Client: The target is ribonuclease P protein component 1 from the Asgard group, possibly just one domain of it. Where does my minibinder sit?

Consultant: Along a target strand, a nearby helix and loops near both ends of the chain. All structures and binding effects discussed here are computed, not measured.

Client: Here is the target: MTITPRNLIGHELVGLKAHVCDSRDPTLICRSGKIIGESKEMITLDTDTGNVLLPKSVCVFDITLPDRTVVRVDGEYLQGRPEDRLKKRLSRRW

And the starting binder: SGPPRYYQQAIFDKNGDILGTMALPLSLRLSPAEAEREVRRQFPKASDASVRRFVSAYQKAVRNQ

Here is the predicted structure of the unmutated complex.
């Protein structure tokens, strides 16, 4: 399946390049590299200065797709595993 | 001149169920009203809160591109 801006939320992220364009933790802004790991709540980037663990919920990512398209995604909506993100029910407190 | 850039966010109905994802090119620079119309056109059941959230974040992304 070809990854697109519309199906990115349900696609595995490992292997894609990511850049933190905004974050509630300002020390994370501008961190960039290849996604080498993903859990429900975290993304691990392989950066030129070492591996960085990024909480999804505090970051906004620019994710580069294989065709070089860049998609800005609020990490809040990337929480969970790919198969669960398209099934996720939004809490009413959202 | 750079690679295509999109803003993408999940869209929800009033019960909090996901309807899908909305992706808009940043190059379109849609106004708030235009962006709202596009979201509601593609997702007629979108909650007002979800539409407002998407439109606000899209406008921020357009300003900061």
């Amino acid at each position: 399946m070809t990854i697109t801006p519309r199906n990115l939320i349900g696609h595995e992220l490992v292997g894609l390049k990511a850049h933190v364009c905004d974050s509630r933790d300002p020390t994370l802004i501008c961190r960039s590299g290849k996604i080498i790991g993903e859990s429900k709540e975290m993304i691990t980037l392989d950066t030129d200065t070492g591996n960085v663990l990024l909480p999804k919920s505090v970051c906004v990512f620019d994710i580069t797709l294989p065709d070089r398209t860049v998609v800005r995604v609020d990490g809040e909506y990337l929480q969970g595993r790919p198969e669960d993100r398209l099934k996720k029910r939004l809490s009413r407190r959202w | 001149s750079g690679p295509p850039r999109y803003y993408q966010q999940a869209i929800f109905d009033k019960n909090g169920d996901i309807l899908g994802t909305m992706a808009l090119p940043l190059s379109l620079r849609l106004s708030p009203a235009e962006a709202e119309r596009e979201v509601r056109r593609q997702f007629p059941k979108a909650s007002d809160a979800s539409v407002r959230r998407f439109v606000s974040a899209y406008q921020k992304a357009v300003r900061n591109q």

Each round is compared with the template, the best design so far. First, binder Pro4 touches target Thr69 and shares a backbone hydrogen bond with Val70, while binder Arg53 rests on target Tyr77. Would P4I with R53Y be worth keeping?

Consultant: No, predicted binding declines. The variant cannot be placed reliably on the target, and neither substitution can be blamed alone.

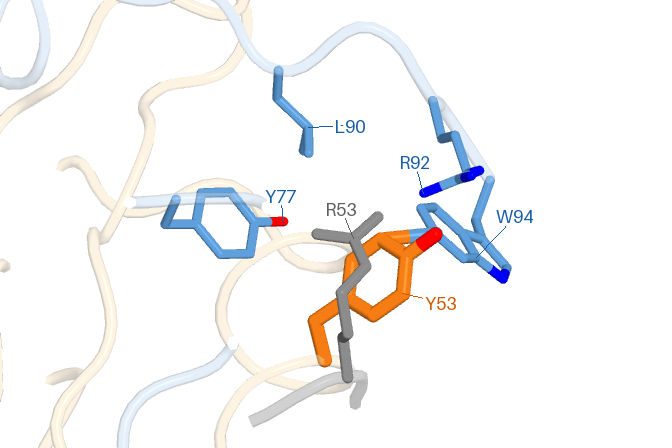
R53Y near target Tyr77, Leu90, Arg92 and Trp94, with the old side chain gray, the new one orange and target residues blue. Each close-up shows one of several predicted models, with close polar atoms joined by dashes; the description keeps to bonds found in a majority of the models.

Client: Phe12, on the binder's first strand, lies against target Tyr77, Leu90 and Trp94. Does F12I bind better or worse?

Consultant: Neither, the prediction is about the same. Of those partners, isoleucine keeps only Leu90, and binder Gly16 loses its backbone bond to that residue. The contacts don't explain why this costs so little. Phe12 stays.

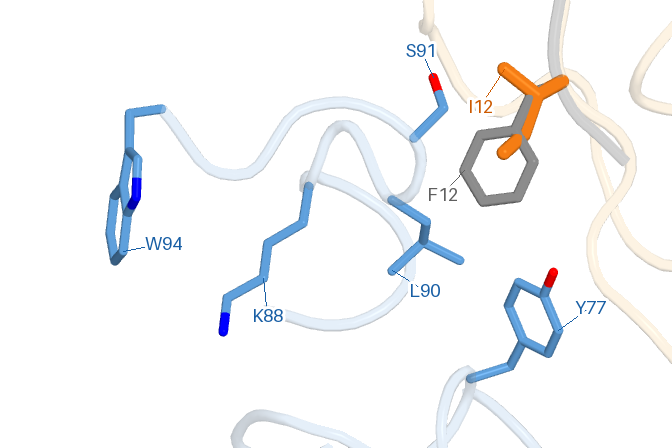
F12I among target Tyr77, Leu90 and Trp94.

Client: Binder Arg5 forms a salt bridge with target Asp62, touches Val70 and lies near the like-charged Arg72. Binder Tyr6 contacts target Pro5 and Thr69, pairing its backbone with Val70 and Arg72. What should I expect from R5K with Y6W?

Consultant: They are expected to diminish binding, and no dependable complex emerges. Lysine may bridge less well, or tryptophan may crowd the paired strands.

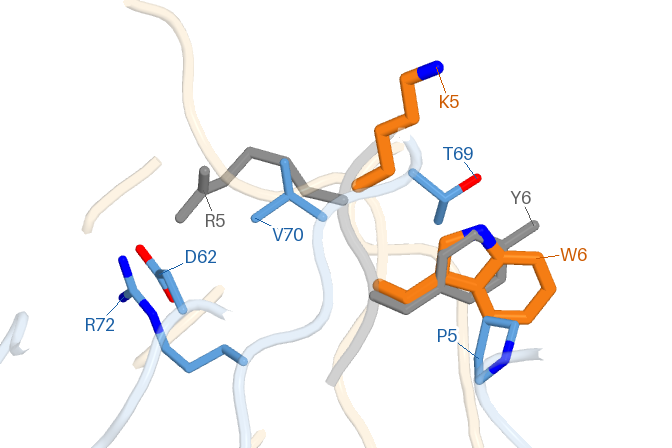
R5K and Y6W with target Pro5, Asp62, Thr69, Val70 and Arg72.

Client: Next to Tyr6, binder Tyr7 leans on target Arg72. Is binding preserved with Y6Q and Y7E?

Consultant: No, it is predicted to fall, and the new contacts are uncertain. Glutamate could in principle pair with arginine, but losing two aromatic rings probably outweighs that.

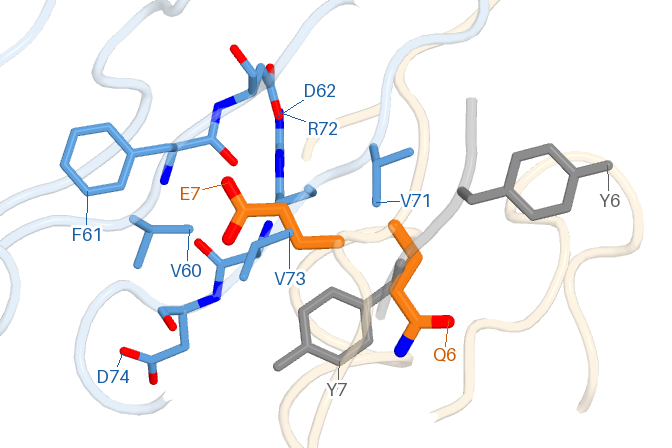
Y6Q and Y7E overlaid on the template's pose, near target Asp62, Val71, Arg72 and Asp74.

Client: F12W enlarges the binder ring that meets target Tyr77, Leu90 and Trp94. Is it a help, a hindrance or neither?

Consultant: A predicted hindrance, with no clear binding geometry. Tryptophan's double ring may be too large for a space that accepts phenylalanine or isoleucine.

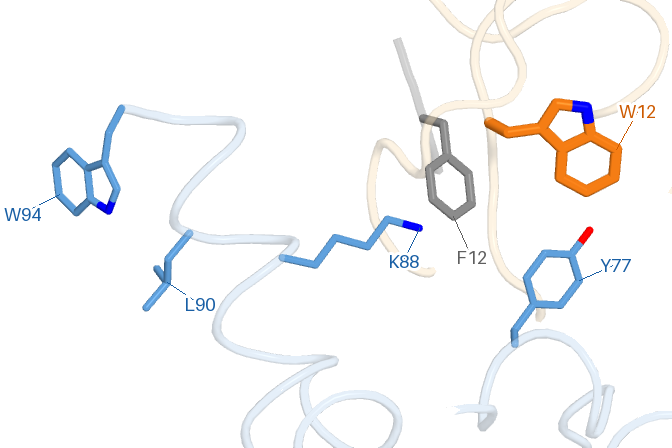
F12W near target Tyr77, Lys88, Leu90 and Trp94.

Client: Binder Gln9 touches target Tyr77, and binder Asp17, in a loop, forms a salt bridge with target Arg89. Would Q9E with D17N be a gain or a loss?

Consultant: A computed loss, and the binder's placement becomes unreliable. Asparagine lacks the charge for that bridge, and glutamate might be repelled by nearby target Asp74. Either could be responsible.

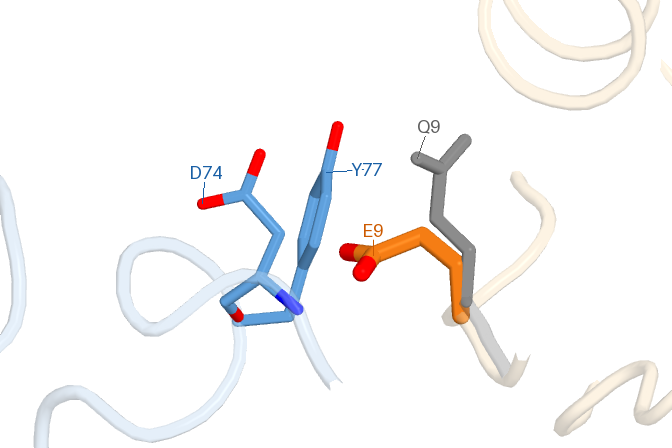
Q9E overlaid on the template's pose, beside target Asp74 and Tyr77.

Client: Binder Pro4 sits on target Thr69. Thr21, on the binder's second strand, touches target Ile9 and hydrogen-bonds to the backbone of Arg6. Would P4R with T21N be worth adopting?

Consultant: Not especially; predicted binding barely changes. Arg4 keeps the backbone bond to target Val70 and trades the Thr69 contact for a salt bridge with Asp67. Asn21 keeps target Ile9 but loses the Arg6 bond. Gains and losses may cancel, and the template stands.

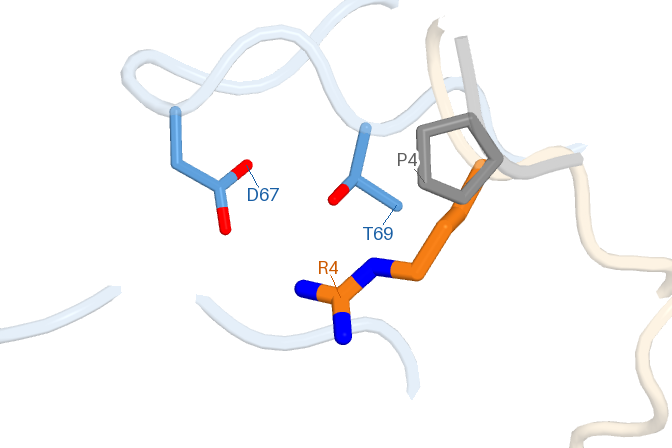
P4R with target Asp67 and Thr69.

Client: Ile18, in a binder loop, rests against target Leu86. Does I18P bind better or worse?

Consultant: Worse; modelled binding drops, leaving no trustworthy contacts to read. Proline restricts the backbone, which may not suit the loop in this template.

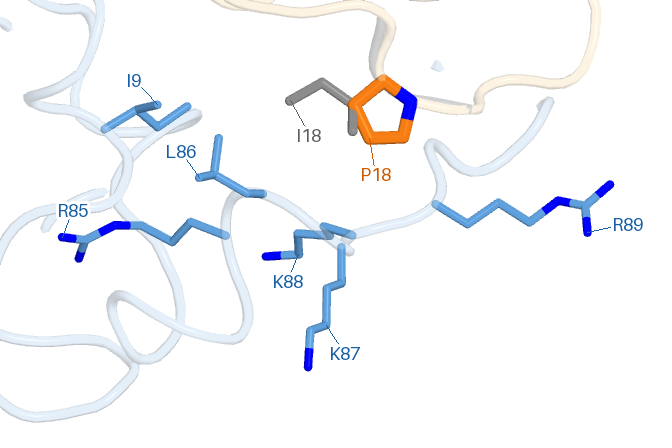
I18P overlaid on the template's pose, near target Leu86, Lys87 and Lys88.

Client: What is the expected effect of Y6Q alone, replacing the binder ring that lies on target Pro5 and Thr69?

Consultant: It is expected to weaken binding, and the bound arrangement is unresolved. Glutamine could make the same backbone bonds, so the ring itself probably matters.

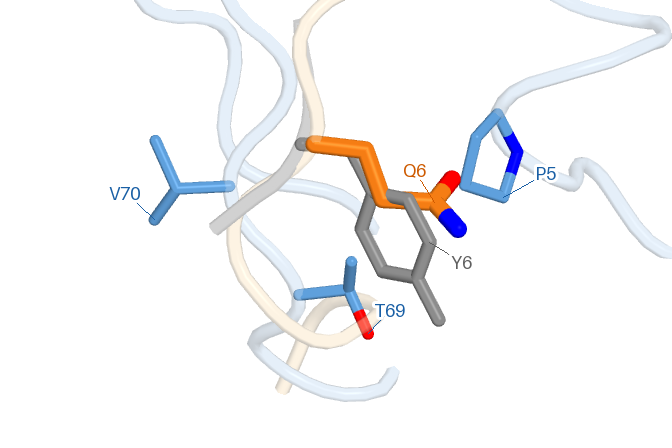
Y6Q overlaid on the template's pose, with target Pro5, Thr69 and Val70.

Client: Ala61, on the binder's second helix, only grazes target Arg72, while binder Pro4 has its contacts with target Thr69 and Val70. Is binding preserved with P4A and A61I?

Consultant: No, predicted binding is reduced, with no convincing fit. Alanine may loosen the lead into the first strand, or isoleucine may crowd its surroundings.

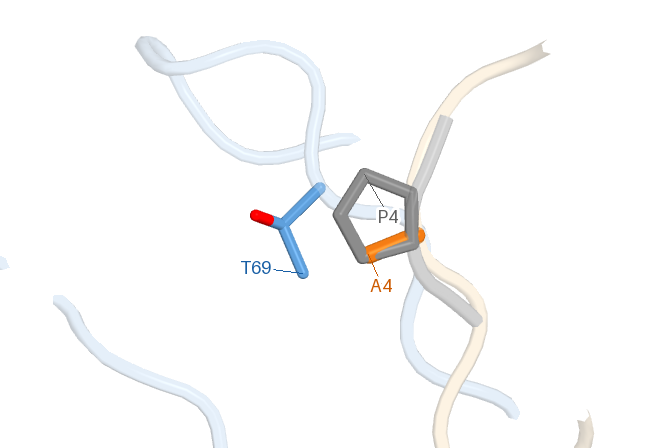
P4A beside target Thr69.

Client: Binder Ala10 touches target Tyr77, and binder Gly16 shares a backbone bond with target Leu90. What is your verdict on A10I with G16D: help, hindrance or neither?

Consultant: Neither, really, as modelled. Ile10 reaches target Ile9 and Leu86 as well as Tyr77, Asp16 makes a backbone hydrogen bond to target Arg89, and binder Gln8 picks up target Arg6 and Ile9. However, binder Phe12 loses target Leu90 and binder Asp17 loses its salt bridge. The exchange seems even, so neither is carried forward.

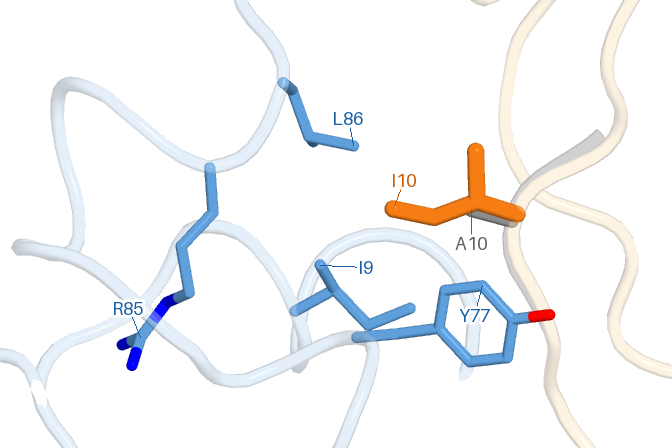
A10I among target Ile9, Tyr77, Arg85 and Leu86.

Client: Back to binder Phe12, against target Tyr77, Leu90 and Trp94. Would F12M be a gain or a loss?

Consultant: A predicted loss, without a settled position on the target. Since isoleucine is tolerated, methionine's flexibility is a likelier cause than the missing ring.

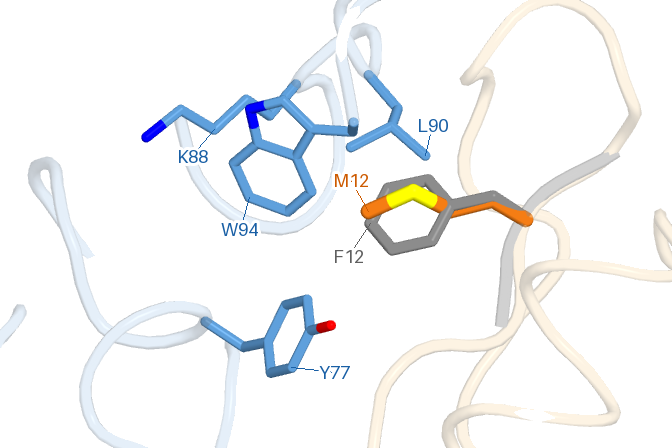
F12M overlaid on the template's pose, near target Tyr77, Leu90 and Trp94.

Client: Would Q9F be worth keeping, where the binder's glutamine meets target Tyr77?

Consultant: No, computed binding declines, and the contacts cannot be assigned. Two rings can stack, but this spot may prefer a slimmer, polar side chain.

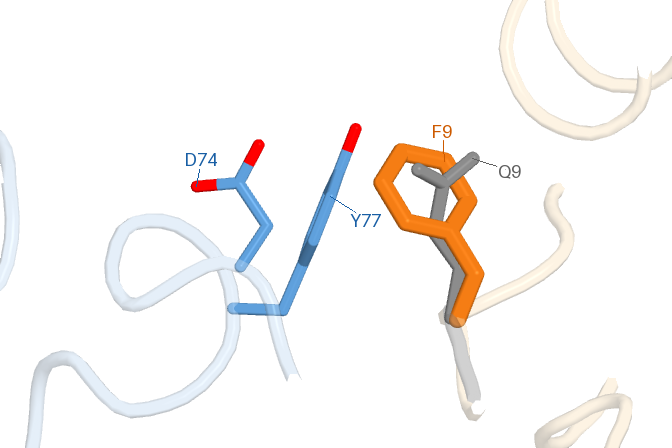
Q9F overlaid on the template's pose, with target Asp74 and Tyr77.

Client: Gln8, on the binder's first strand, pairs its backbone with target Arg72. I'm deciding whether to order Q8A. Does it bind better or worse?

Consultant: Far better, by prediction, and it becomes the template. Ala8 keeps the backbone bond. Binder Gln9 gains a hydrogen bond to target Tyr77 and binder Thr21 settles against target Arg6, although binder Phe12 loses target Leu90. A small side chain probably lets the two surfaces seat more closely.

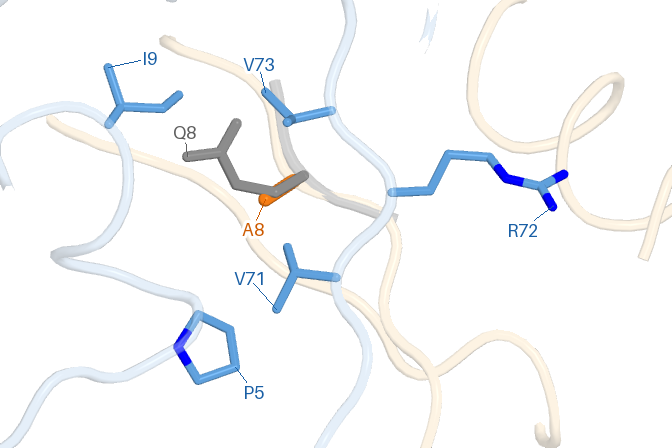
Q8A among target Pro5, Ile9, Val71 and Arg72.

Client: Binder Ala8 has just that backbone bond, and Ala23, on the binder's second strand, touches target Pro5. What should I expect from A8L with A23M?

Consultant: They are expected to diminish binding greatly. Leu8 keeps the bond and reaches target Pro5, Ile9 and Val71, while Met23 still touches Pro5. But binder Tyr6 loses target Pro5, and binder Thr21 loses target Arg6. Bulk at either position may wedge the surfaces apart.

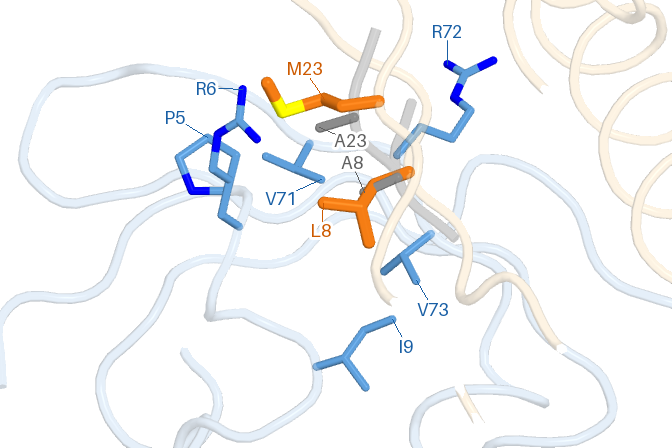
A8L and A23M with target Pro5, Arg6, Ile9 and Val71.

Client: Is binding preserved with A8S, at the same position opposite target Arg72?

Consultant: No, it is reduced in the prediction. Serine keeps the pairing and adds a hydrogen bond to the backbone of target Pro5, but binder Gln9 loses its bond to target Tyr77. Even a hydroxyl may be too large or too polar for this hydrophobic spot. Ala8 stays.

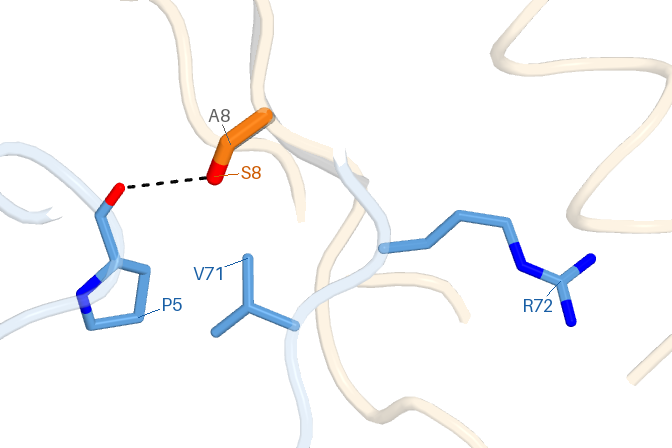
A8S near target Pro5, Val71 and Arg72.

Client: Binder Ile18 lies on target Leu86, and Asn64, on the binder's second helix, has a backbone hydrogen bond to target Arg72. Is I18P with N64Q a help, a hindrance or neither?

Consultant: A predicted help, and both enter the template. Pro18 lies along target Leu86, Lys87 and Lys88, and Gln64 hydrogen-bonds to target Arg72, though binder Gln9 loses its bond to target Tyr77. I18P alone ranks worse on the starting design, so either proline fits once Ala8 is present or Gln64 makes up for it.

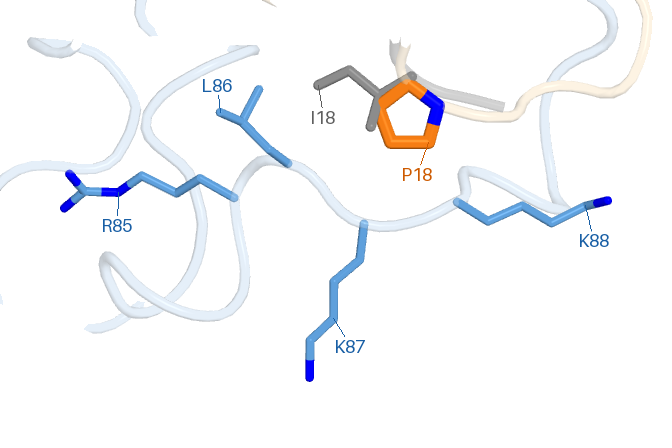
I18P alongside target Arg85, Leu86, Lys87 and Lys88.

Client: Would A10L, where the binder's alanine touches target Tyr77, be a gain or a loss?

Consultant: Neither one, as computed. Leucine adds target Ile9 and Leu86, but binder Phe12 and Arg53 both come away from target Trp94. Extra bulk here again seems to trade one contact for another, so Ala10 remains.

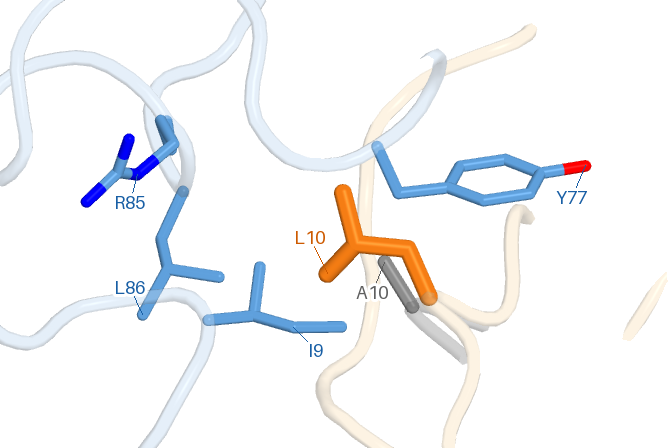
A10L among target Ile9, Tyr77, Arg85 and Leu86.

Client: Binder Gln9 still rests on target Tyr77. If Q9Y were adopted, would it be worth keeping?

Consultant: No, predicted binding declines sharply. Tyr9 touches and hydrogen-bonds to target Tyr77, and binder Asp17 gains a salt bridge with target Arg89, while binder Pro18 loses target Lys87. Those contacts don't explain so large a drop, but together with Q9F the result suggests a ring fits poorly here.

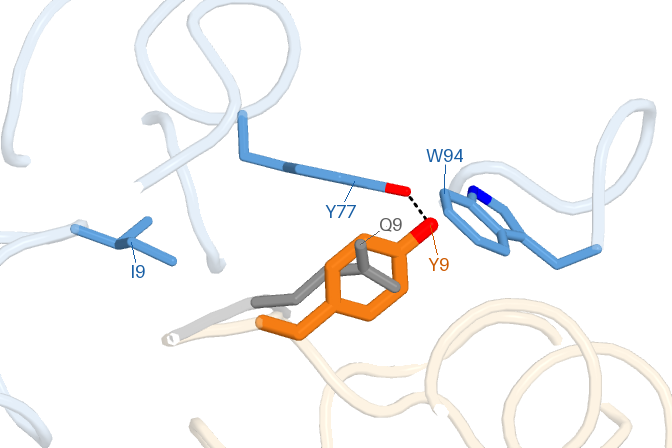
Q9Y with target Ile9, Tyr77 and Trp94.

Client: Which design is best overall?

Consultant: The one carrying Q8A, I18P and N64Q. It is predicted to bind far better than the start, with a confidently modelled interface. Its sequence is: SGPPRYYAQAIFDKNGDPLGTMALPLSLRLSPAEAEREVRRQFPKASDASVRRFVSAYQKAVRQQ

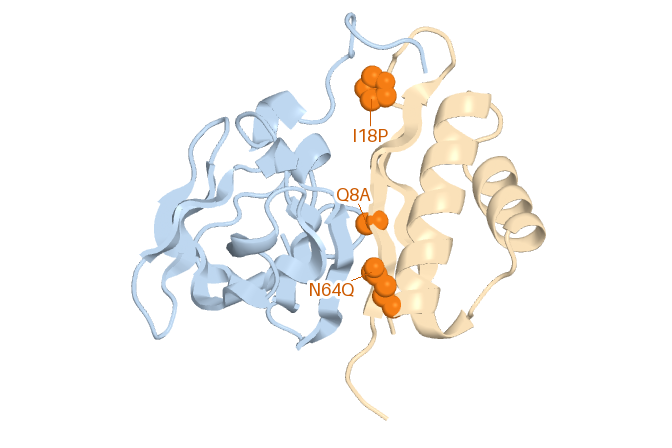
The final complex, with the target pale blue, the binder pale orange and the side chains changed by Q8A, I18P and N64Q as orange spheres.

Client: So what does this target want from a binder?

Consultant: The predictions favor a strand that pairs with target Val70 and Arg72 through the backbone of binder positions 4, 6 and 8. On that strand they favor tyrosine at 6, glutamine at 9 against target Tyr77 and, most clearly, a small, nonpolar alanine at 8. Binder position 12 accepts phenylalanine or isoleucine, and position 10 tolerates larger aliphatic side chains without benefit.

Around that core, binder Arg5, Asp17 and Lys60 form modelled salt bridges with target Asp62, Lys88 and Asp22, respectively. Binder Pro18 and Gln64 are supported only as a pair, alongside Ala8. The predictions argue against glutamine at 6, larger or polar residues at 8, aromatic rings at 9, and tryptophan or methionine at 12.